Interviewer: The target is a MerR family transcriptional regulator from Corynebacterium: MAYTIGEVAQSLGVATSALRYYDREGLLPDLDRSAGGTRLFGEEDLGALRVIDCLKRAGMQIKDIRQFMDWYRMGDETLALRRDLFDRCRRQLLEQTAELQYALDMGEYKSWYYTTATELGSESAVQDLPDDQIPDHVRSARARAQGIAASA

The starting minibinder is: GDDDNKEFQKAFKKAKTLPDFVALLLRLIAKQGDLNAAKFDLQAIMEAKKKGGELDEDDEKEAKKKKKKLKRKIKQTKQQRKEVVASIEKL

Structure prediction before any mutation:
Amino acid sequence: MAYTIGEVAQSLGVATSALRYYDREGLLPDLDRSAGGTRLFGEEDLGALRVIDCLKRAGMQIKDIRQFMDWYRMGDETLALRRDLFDRCRRQLLEQTAELQYALDMGEYKSWYYTTATELGSESAVQDLPDDQIPDHVRSARARAQGIAASA
Amino acid sequence: GDDDNKEFQKAFKKAKTLPDFVALLLRLIAKQGDLNAAKFDLQAIMEAKKKGGELDEDDEKEAKKKKKKLKRKIKQTKQQRKEVVASIEKL
Repeated sequence: MAYTIGEVAQSLGVATSALRYYDREGLLPDLDRSAGGTRLFGEEDLGALRVIDCLKRAGMQIKDIRQFMDWYRMGDETLALRRDLFDRCRRQLLEQTAELQYALDMGEYKSWYYTTATELGSESAVQDLPDDQIPDHVRSARARAQGIAASA
Repeated sequence: GDDDNKEFQKAFKKAKTLPDFVALLLRLIAKQGDLNAAKFDLQAIMEAKKKGGELDEDDEKEAKKKKKKLKRKIKQTKQQRKEVVASIEKL
């Protein structure tokens, strides 16, 4: 199945000017043309465009995607290089969500803390609890929150 | 620009609970994704036009200004996320 640039733009919500420039920058695998010279997009191109949308929102640079496409065209010899690129992308995405993970971990710890303080009658009683009286999932959440706050 | 920061500060001053701060973080993460995408697309357009000899001096200056503005907004968004995290630490 092949699509024109207008059909792809409408389907993906991407401006035709952006699609045209992605092609010029070598970000798409193979872009066929009709007999009249019109750009045609296949399913591999649509897959690449969905990946580009994810990577650009994650903060990856155009040069990184261009490098990936150069490696892709070279075949299996570059599989490790392509893996390393996506490992970097994964790390960047984790960094963008680290503050949210911190908030979730603090919520876990504080919920347990005030529930326990209410049961025991004071905050001092909770603060004096030995670590083996603190549930494992709470200790883990507290430890992760301390690591995230320190790296921030 | 400045209106975006003023809107954040207004919402931030009203935020009092962990769910309030989580909502702010979600909004800031989404905003950063949009800004990253805008910066990416601008760079793609600039490089394609340069390759084709279609980038005149006025267009290049305007694109560089837009890119600089987008970079400042991304930096501002990252700083706003740090402010929210600091408030969570005090809960």

Designer: All structures and binding effects here are computed predictions, with no experimental measurement behind them.

Interviewer: Take binder mutations Asp34→Glu + Lys49→Gln. Asp34 forms a salt bridge with target Arg57, and Lys49 rests on target Tyr21. Which binds more strongly, the variant or the starting template?

Designer: The template is predicted to, by far. The variant has no reliable pose. Glutamate keeps the charge but may be too long for that bridge, though either mutation could be responsible.

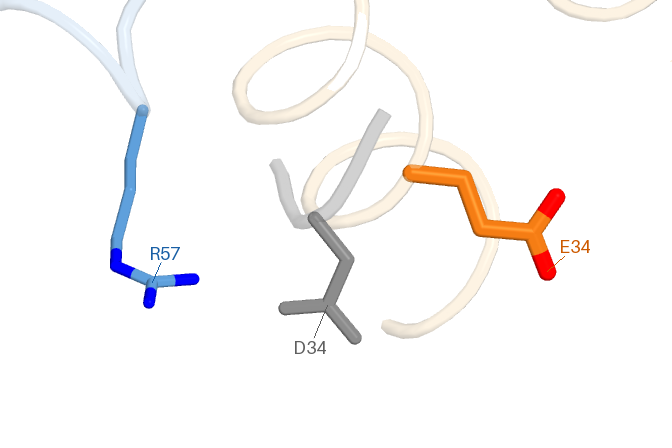
Asp34→Glu overlaid near target Arg57, with the old side chain gray, the new one orange and target residues blue. These views use one predicted model apiece and draw its polar contacts as dashes; the discussion ignores those that don't recur across predictions.

Interviewer: Does Ala37→Tyr + Phe40→Gln + Ala48→Phe improve binding? On the target, Ala37 meets Lys56 and Arg57, Phe40 nestles among Tyr22, Ile52, Ile62 and Ile65, and Ala48 meets Tyr21, Arg24 and Glu25.

Designer: No, predicted binding is much worse, with no dependable placement. Plausibly, glutamine suits the greasy pocket poorly, while the new rings crowd close-fitting sites.

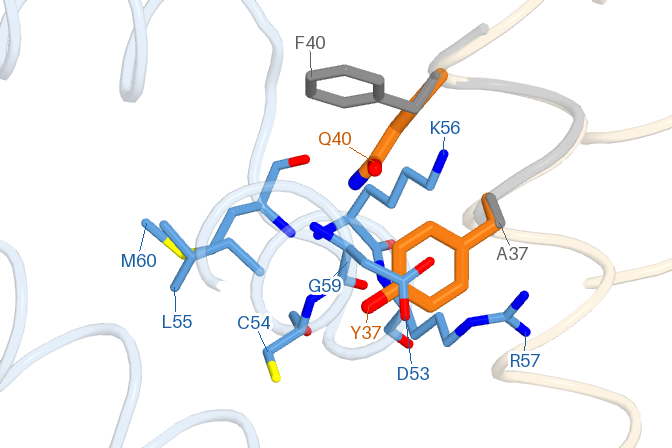
Phe40→Gln and Ala37→Tyr overlaid near target Lys56, Arg57 and Met60.

Interviewer: Does Asp41→Glu + Glu47→Val weaken binding? Asp41 bonds to target Tyr22 and Lys56. Glu47 pairs with target Arg66 but sits near the like-charged Glu25.

Designer: Yes, greatly, in the prediction, and the pose is uncertain. Valine gives up a salt bridge, and the longer acid may misalign the bonds at 41.

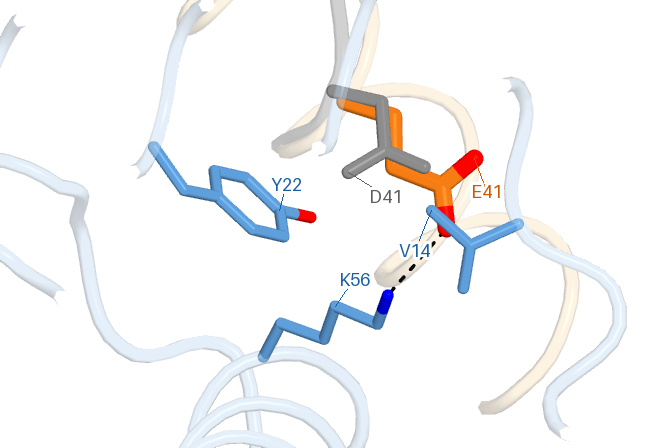
Asp41→Glu with target Val14, Tyr22 and Lys56.

Interviewer: Which way does Asn36→Ile + Ala48→Glu + Lys64→Glu move binding? Asn36 hydrogen-bonds to target Arg57's backbone, Ala48 lies against target Tyr21 and Glu25, and Lys64 has no regular partner.

Designer: Sharply downward, as modelled, without a trustworthy pose. Isoleucine's side chain cannot make that hydrogen bond, and Glu48 might repel target Glu25.

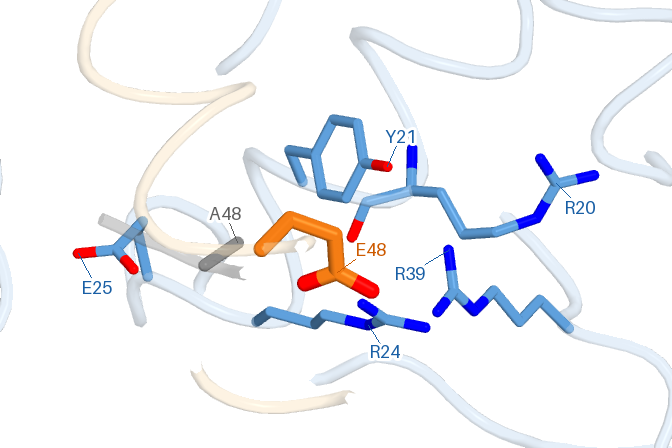
Ala48→Glu overlaid near target Tyr21, Arg24 and Glu25.

Interviewer: Consider Asp34→Glu + Asp41→Glu + Ala48→Asn, where the old residues engage target Arg57, Lys56 and Tyr21, respectively. Does it raise, lower or preserve binding?

Designer: It lowers predicted binding substantially. Glu34 only grazes Arg57. Glu41 keeps the Lys56 bridge but lacks the bond to target Tyr22, while Asn48 bonds to target Arg24. Side-chain length seems to matter alongside charge.

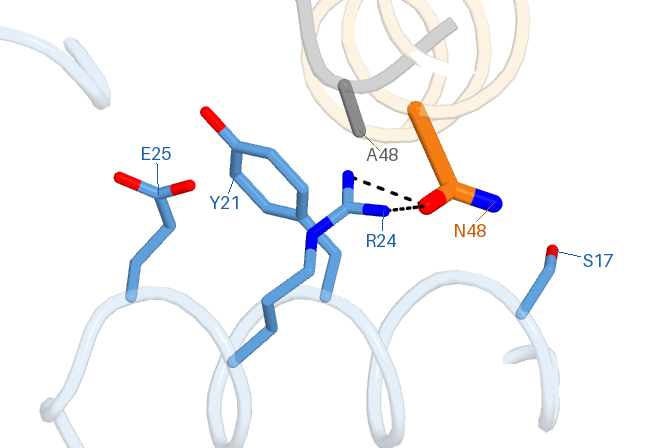
Ala48→Asn with target Ser17, Tyr21, Arg24 and Glu25.

Interviewer: Leu18 touches target Ala103, and Ala44 touches target Tyr22. After Leu18→Pro + Ala44→Val, how well does it bind?

Designer: Probably better, by prediction, so this becomes the template. Pro18 meets target Gly107, and Val44 reaches target Tyr21, Tyr22 and Ile62. Valine may fill hydrophobic space that alanine leaves open, while proline is often tolerated near a helix's start. Neither can be credited alone.

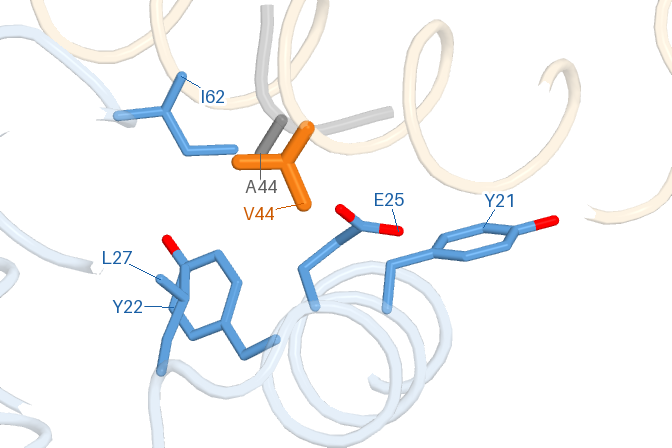
Ala44→Val with target Tyr21, Tyr22 and Ile62.

Interviewer: How does Gln43→Tyr + Ile45→His + Arg81→Thr rank against that template? Gln43 brushes target Ile62, Ile45 rests on target Tyr21, and Arg81 pairs with target Glu99.

Designer: The template is predicted to bind far more strongly. Tyr43 settles against Ile62, but His45 has no stable partner, and Thr81 touches Glu99 without a salt bridge. Those losses may outweigh the added packing.

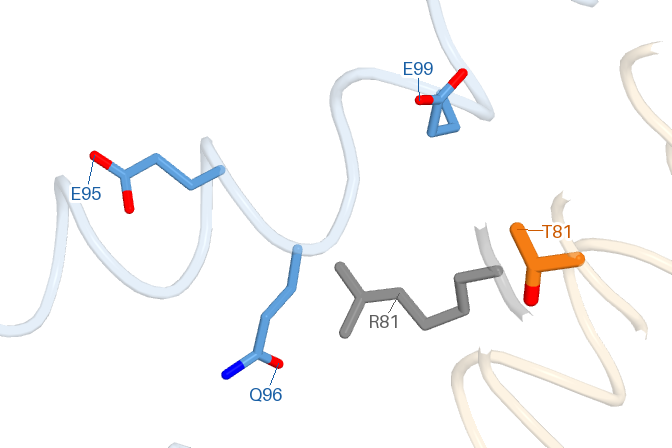
Arg81→Thr with target Glu95, Gln96 and Glu99.

Interviewer: Would Glu47→Ala + Lys49→Leu + Arg81→Ala make it stick better? Glu47 and Arg81 pair with target Arg66 and Glu99, while Lys49 skims target Tyr21 and Arg24.

Designer: No, computed binding is far worse, and no convincing pose emerges. Removing charged partners on separate helices is a plausible cause.

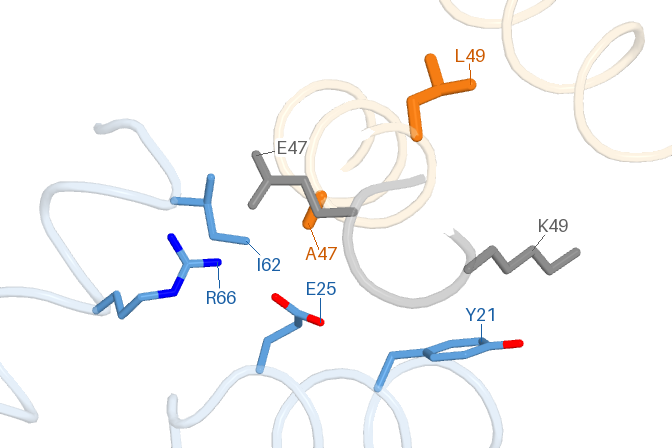
Glu47→Ala and Lys49→Leu overlaid near target Tyr21, Glu25 and Arg66.

Interviewer: Is Asp34→Leu + Ala37→Phe + Phe40→Thr a weaker binder? Asp34 and Ala37 contact target Arg57, and Phe40 occupies the pocket by target Ile52 and Ile65.

Designer: Yes, much weaker in the model, with its position unresolved. Leucine cannot form the salt bridge, threonine probably underfills the pocket, and a ring at 37 evidently does not compensate.

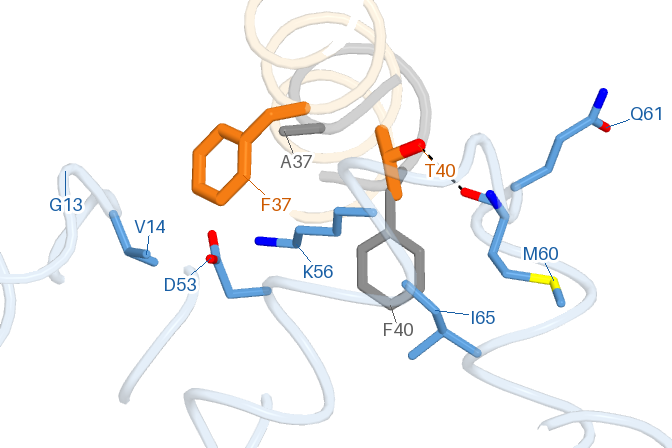
Phe40→Thr and Ala37→Phe with target Lys56, Gln61 and Ile65.

Interviewer: Where does Leu25→Val + Glu54→Asp + Leu55→Tyr take binding? Leu25 lies on target Glu99 and Leu100. In the binder's loop, Glu54 pairs with target Arg24, and Leu55 has no lasting contact.

Designer: Upward, in the prediction, making this the new template. Val25 meets target Leu100, Ala103 and Leu104. Asp54 only skims nearby arginines, but Tyr55 rests on target Ser17, as do binder Ala48 and Asp59. Binder Gln32 also bonds to target Gln96. The smaller valine may let the helices seat differently, though its share is not isolated.

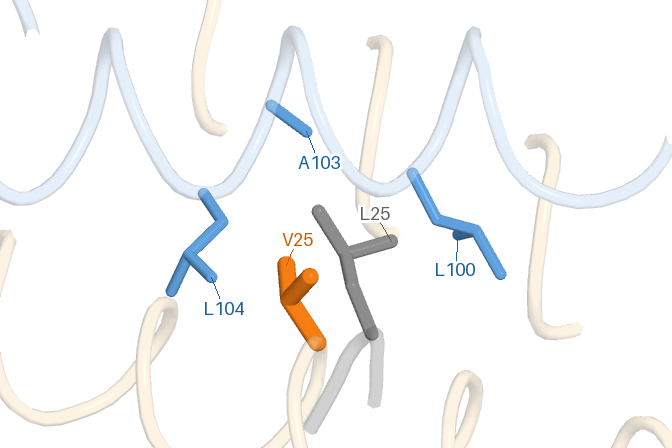
Leu25→Val, overlaid on the new pose, with target Leu100, Ala103 and Leu104.

Interviewer: What does Leu26→Glu + Gln32→Leu + Arg81→Gln do to binding? Leu26 leans on target Leu104, Gln32 bonds to target Gln96, and Arg81 now bonds to that residue's backbone.

Designer: It is expected to lower it. Glu26 and Leu32 hardly reach their former partners, while Gln81 bonds to target Glu99. A charge facing leucine and a lost polar partner for Gln96 could both hurt.

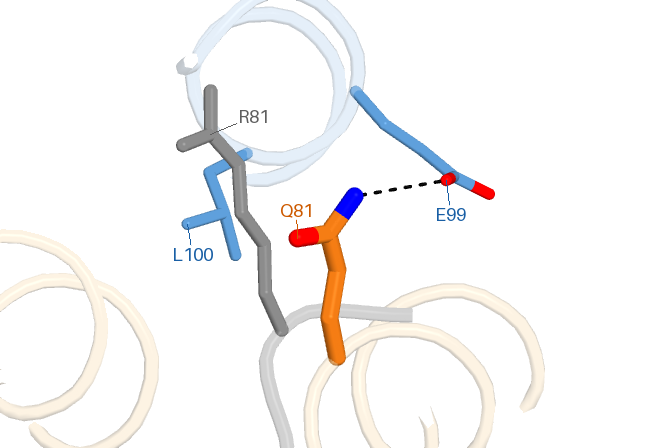
Arg81→Gln, overlaid on the new pose, with target Glu99 and Leu100.

Interviewer: Ile88 sits against target Ala103 and Met106, and Leu91 grazes target Lys110 and Tyr114. How is binding after Ile88→Phe + Leu91→Gln?

Designer: Probably far weaker, the model suggests. Phe88 meets Met106 and Lys110, Gln91 makes no consistent contact, and the binder shifts, taking its Pro18 and Pro19 off target Ser111. The ring may be too bulky here.

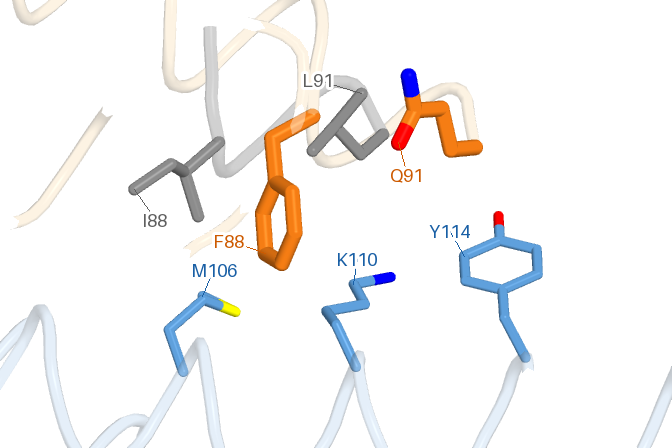
Ile88→Phe and Leu91→Gln, overlaid on the new pose, with target Met106, Lys110 and Tyr114.

Interviewer: Which is stronger, the template or Val22→Ala + Ile45→Asn + Lys66→Tyr? Val22 covers target Leu104 and Gly107, Ile45 brushes target Ala15, and Lys66 lies along target Val14 and Ala15.

Designer: The template appears stronger in the prediction. Ala22 scarcely reaches Leu104, and neither Asn45 nor Tyr66 holds a contact. Thinner packing in both regions is the likely cost.

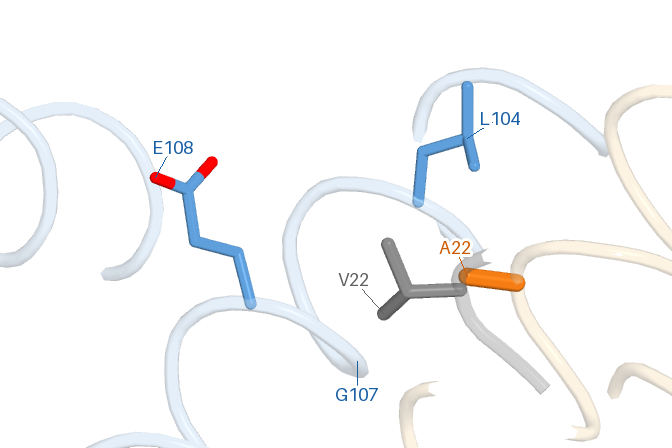
Val22→Ala with target Leu104, Gly107 and Glu108.

Interviewer: Does Gln32→Leu + Phe40→Asn help binding? Gln32 contacts target Gln96 and Thr97, and Phe40 sits in its hydrophobic pocket.

Designer: No, predicted binding falls steeply, with no credible pose. Every polar replacement of Phe40 so far accompanies that result, suggesting the ring is an anchor, although other mutations always come with it.

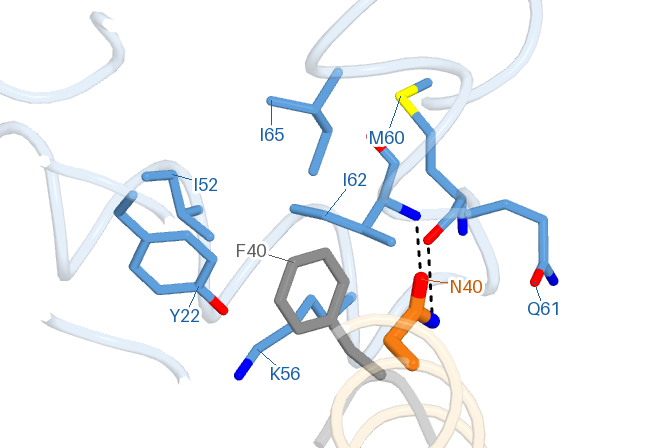
Phe40→Asn with target Tyr22, Ile52, Ile62 and Ile65.

Interviewer: Does Val22→Ser + Val25→Leu + Arg81→Tyr loosen binding? Both valines touch target Leu104, and Arg81 contacts target Gln96 and Leu100.

Designer: Yes, it is modelled as much weaker. Ser22 loses contact, Leu25 keeps only Leu104, and Tyr81 lies on target Glu99. Binder Leu26 also leaves Leu104, which suggests a disrupted fit along this hydrophobic stretch.

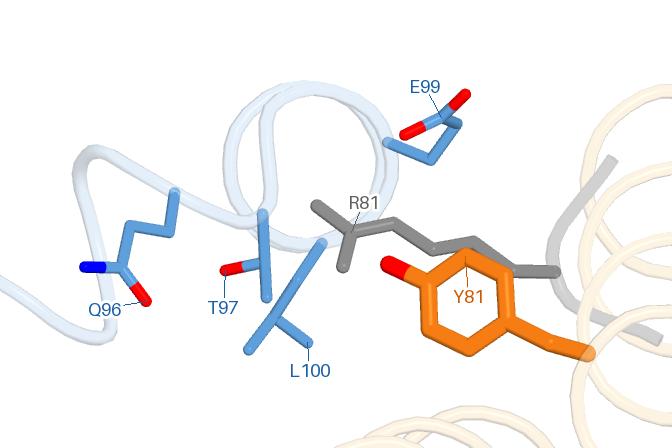
Arg81→Tyr with target Gln96, Thr97, Glu99 and Leu100.

Interviewer: In what direction, if any, does Arg81→Gln + Ile88→Met move binding? Arg81 bonds to target Gln96's backbone, and Ile88 spans target Ala103 and Met106.

Designer: Downward, as computed. Gln81 bonds to target Glu99 instead, Met88 keeps Ala103 but misses Met106, and binder Gln32 loses its bond to Gln96. Flexible methionine may fit less snugly than branched isoleucine.

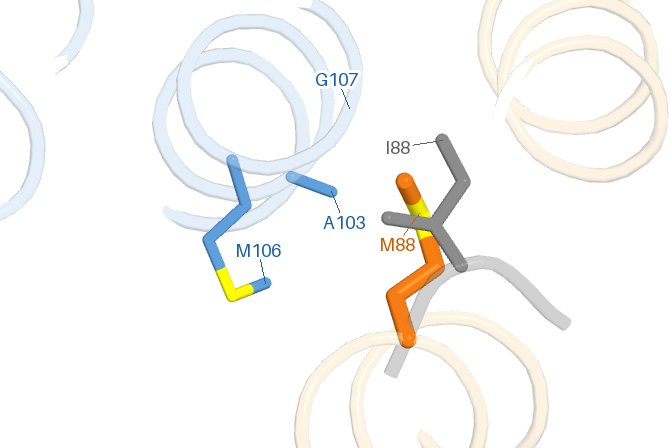
Ile88→Met with target Ala103, Met106 and Gly107.

Interviewer: Does Ala63→Asp + Arg81→Gln raise, lower or preserve binding? Ala63 has no regular partner, and Arg81 touches target Gln96 and Leu100.

Designer: It roughly preserves predicted binding, and the template stays. Asp63 bonds to target Ser17 and Gln81 retains Leu100, while binder Glu62 loses target Ala15 and Thr16. Gains may offset losses, or glutamine may be tolerable at 81, pointing to its companion mutations in the earlier declines.

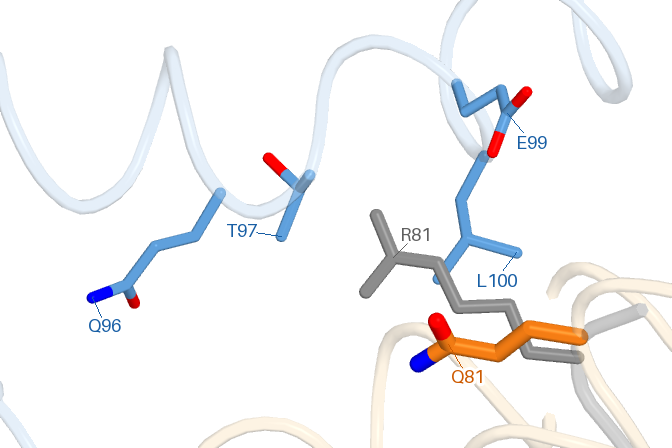
Arg81→Gln with target Gln96, Thr97, Glu99 and Leu100.

Interviewer: On the target, Pro18 meets Lys110 and Ser111, Val25 meets Leu100, Ala103 and Leu104, and Val44 meets Ala18, Tyr21, Tyr22 and Ile62. How well does Pro18→Leu + Val25→Leu + Val44→Ala bind?

Designer: Probably far less well, by prediction. Restoring these starting residues shifts the pose. Leu18 moves to target Ala103 and Gly107, Leu25 returns to target Glu99 and Leu100, and Ala44 keeps only Tyr21. The trio seems to matter collectively, even with the loop mutations retained.

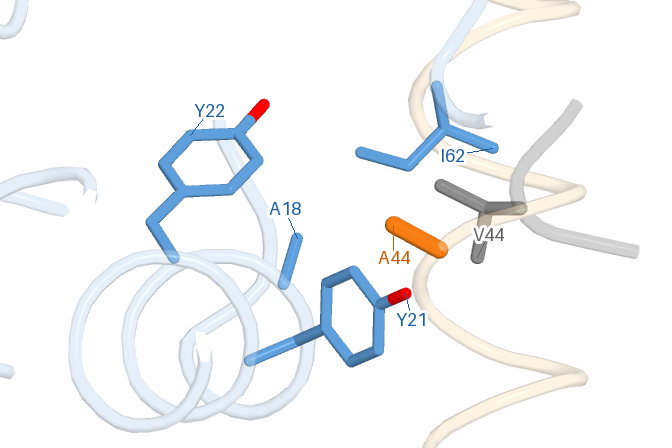
Val44→Ala, overlaid on the new pose, with target Ala18, Tyr21, Tyr22 and Ile62.

Interviewer: Which design comes out best overall?

Designer: The template carrying Leu18→Pro + Leu25→Val + Ala44→Val + Glu54→Asp + Leu55→Tyr, which is predicted to bind better than the start: GDDDNKEFQKAFKKAKTPPDFVALVLRLIAKQGDLNAAKFDLQVIMEAKKKGGDYDEDDEKEAKKKKKKLKRKIKQTKQQRKEVVASIEKL

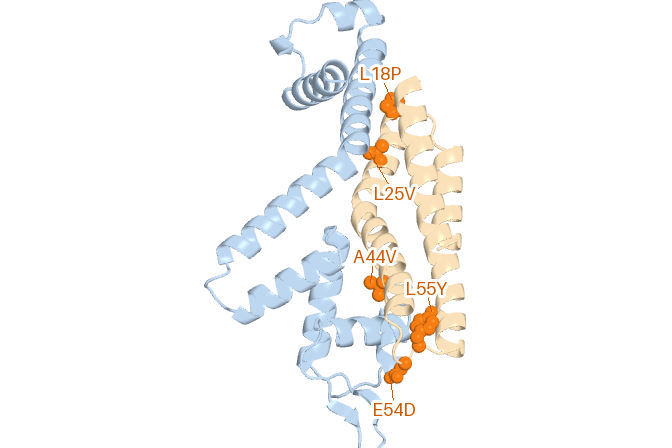
The final complex, with the target pale blue, the binder pale orange and the changed side chains as orange spheres.

Interviewer: What does this target want from a binder?

Designer: The predictions favor two hydrophobic patches with polar contacts between them. In one, binder Phe40 supplies a large ring and Val44 a compact branch against target Tyr22, Ile62 and their neighbors. In the other, binder Pro18, Val22, Val25, Leu26 and Ile88 provide modest nonpolar side chains along the target helix from Leu100 to Ser111.

They also favor short acids at binder 34 and 41 for target Arg57 and Lys56, and amides at 32 and 36 for hydrogen bonds. Small alanines suit binder 37 and 48, while Tyr55 extends the interface to target Ser17.

Avoid polar residues in the hydrophobic patches, rings at 37, 48 or 88, and longer acids at 34 and 41. Since every variant combines mutations, each single-position preference remains an inference.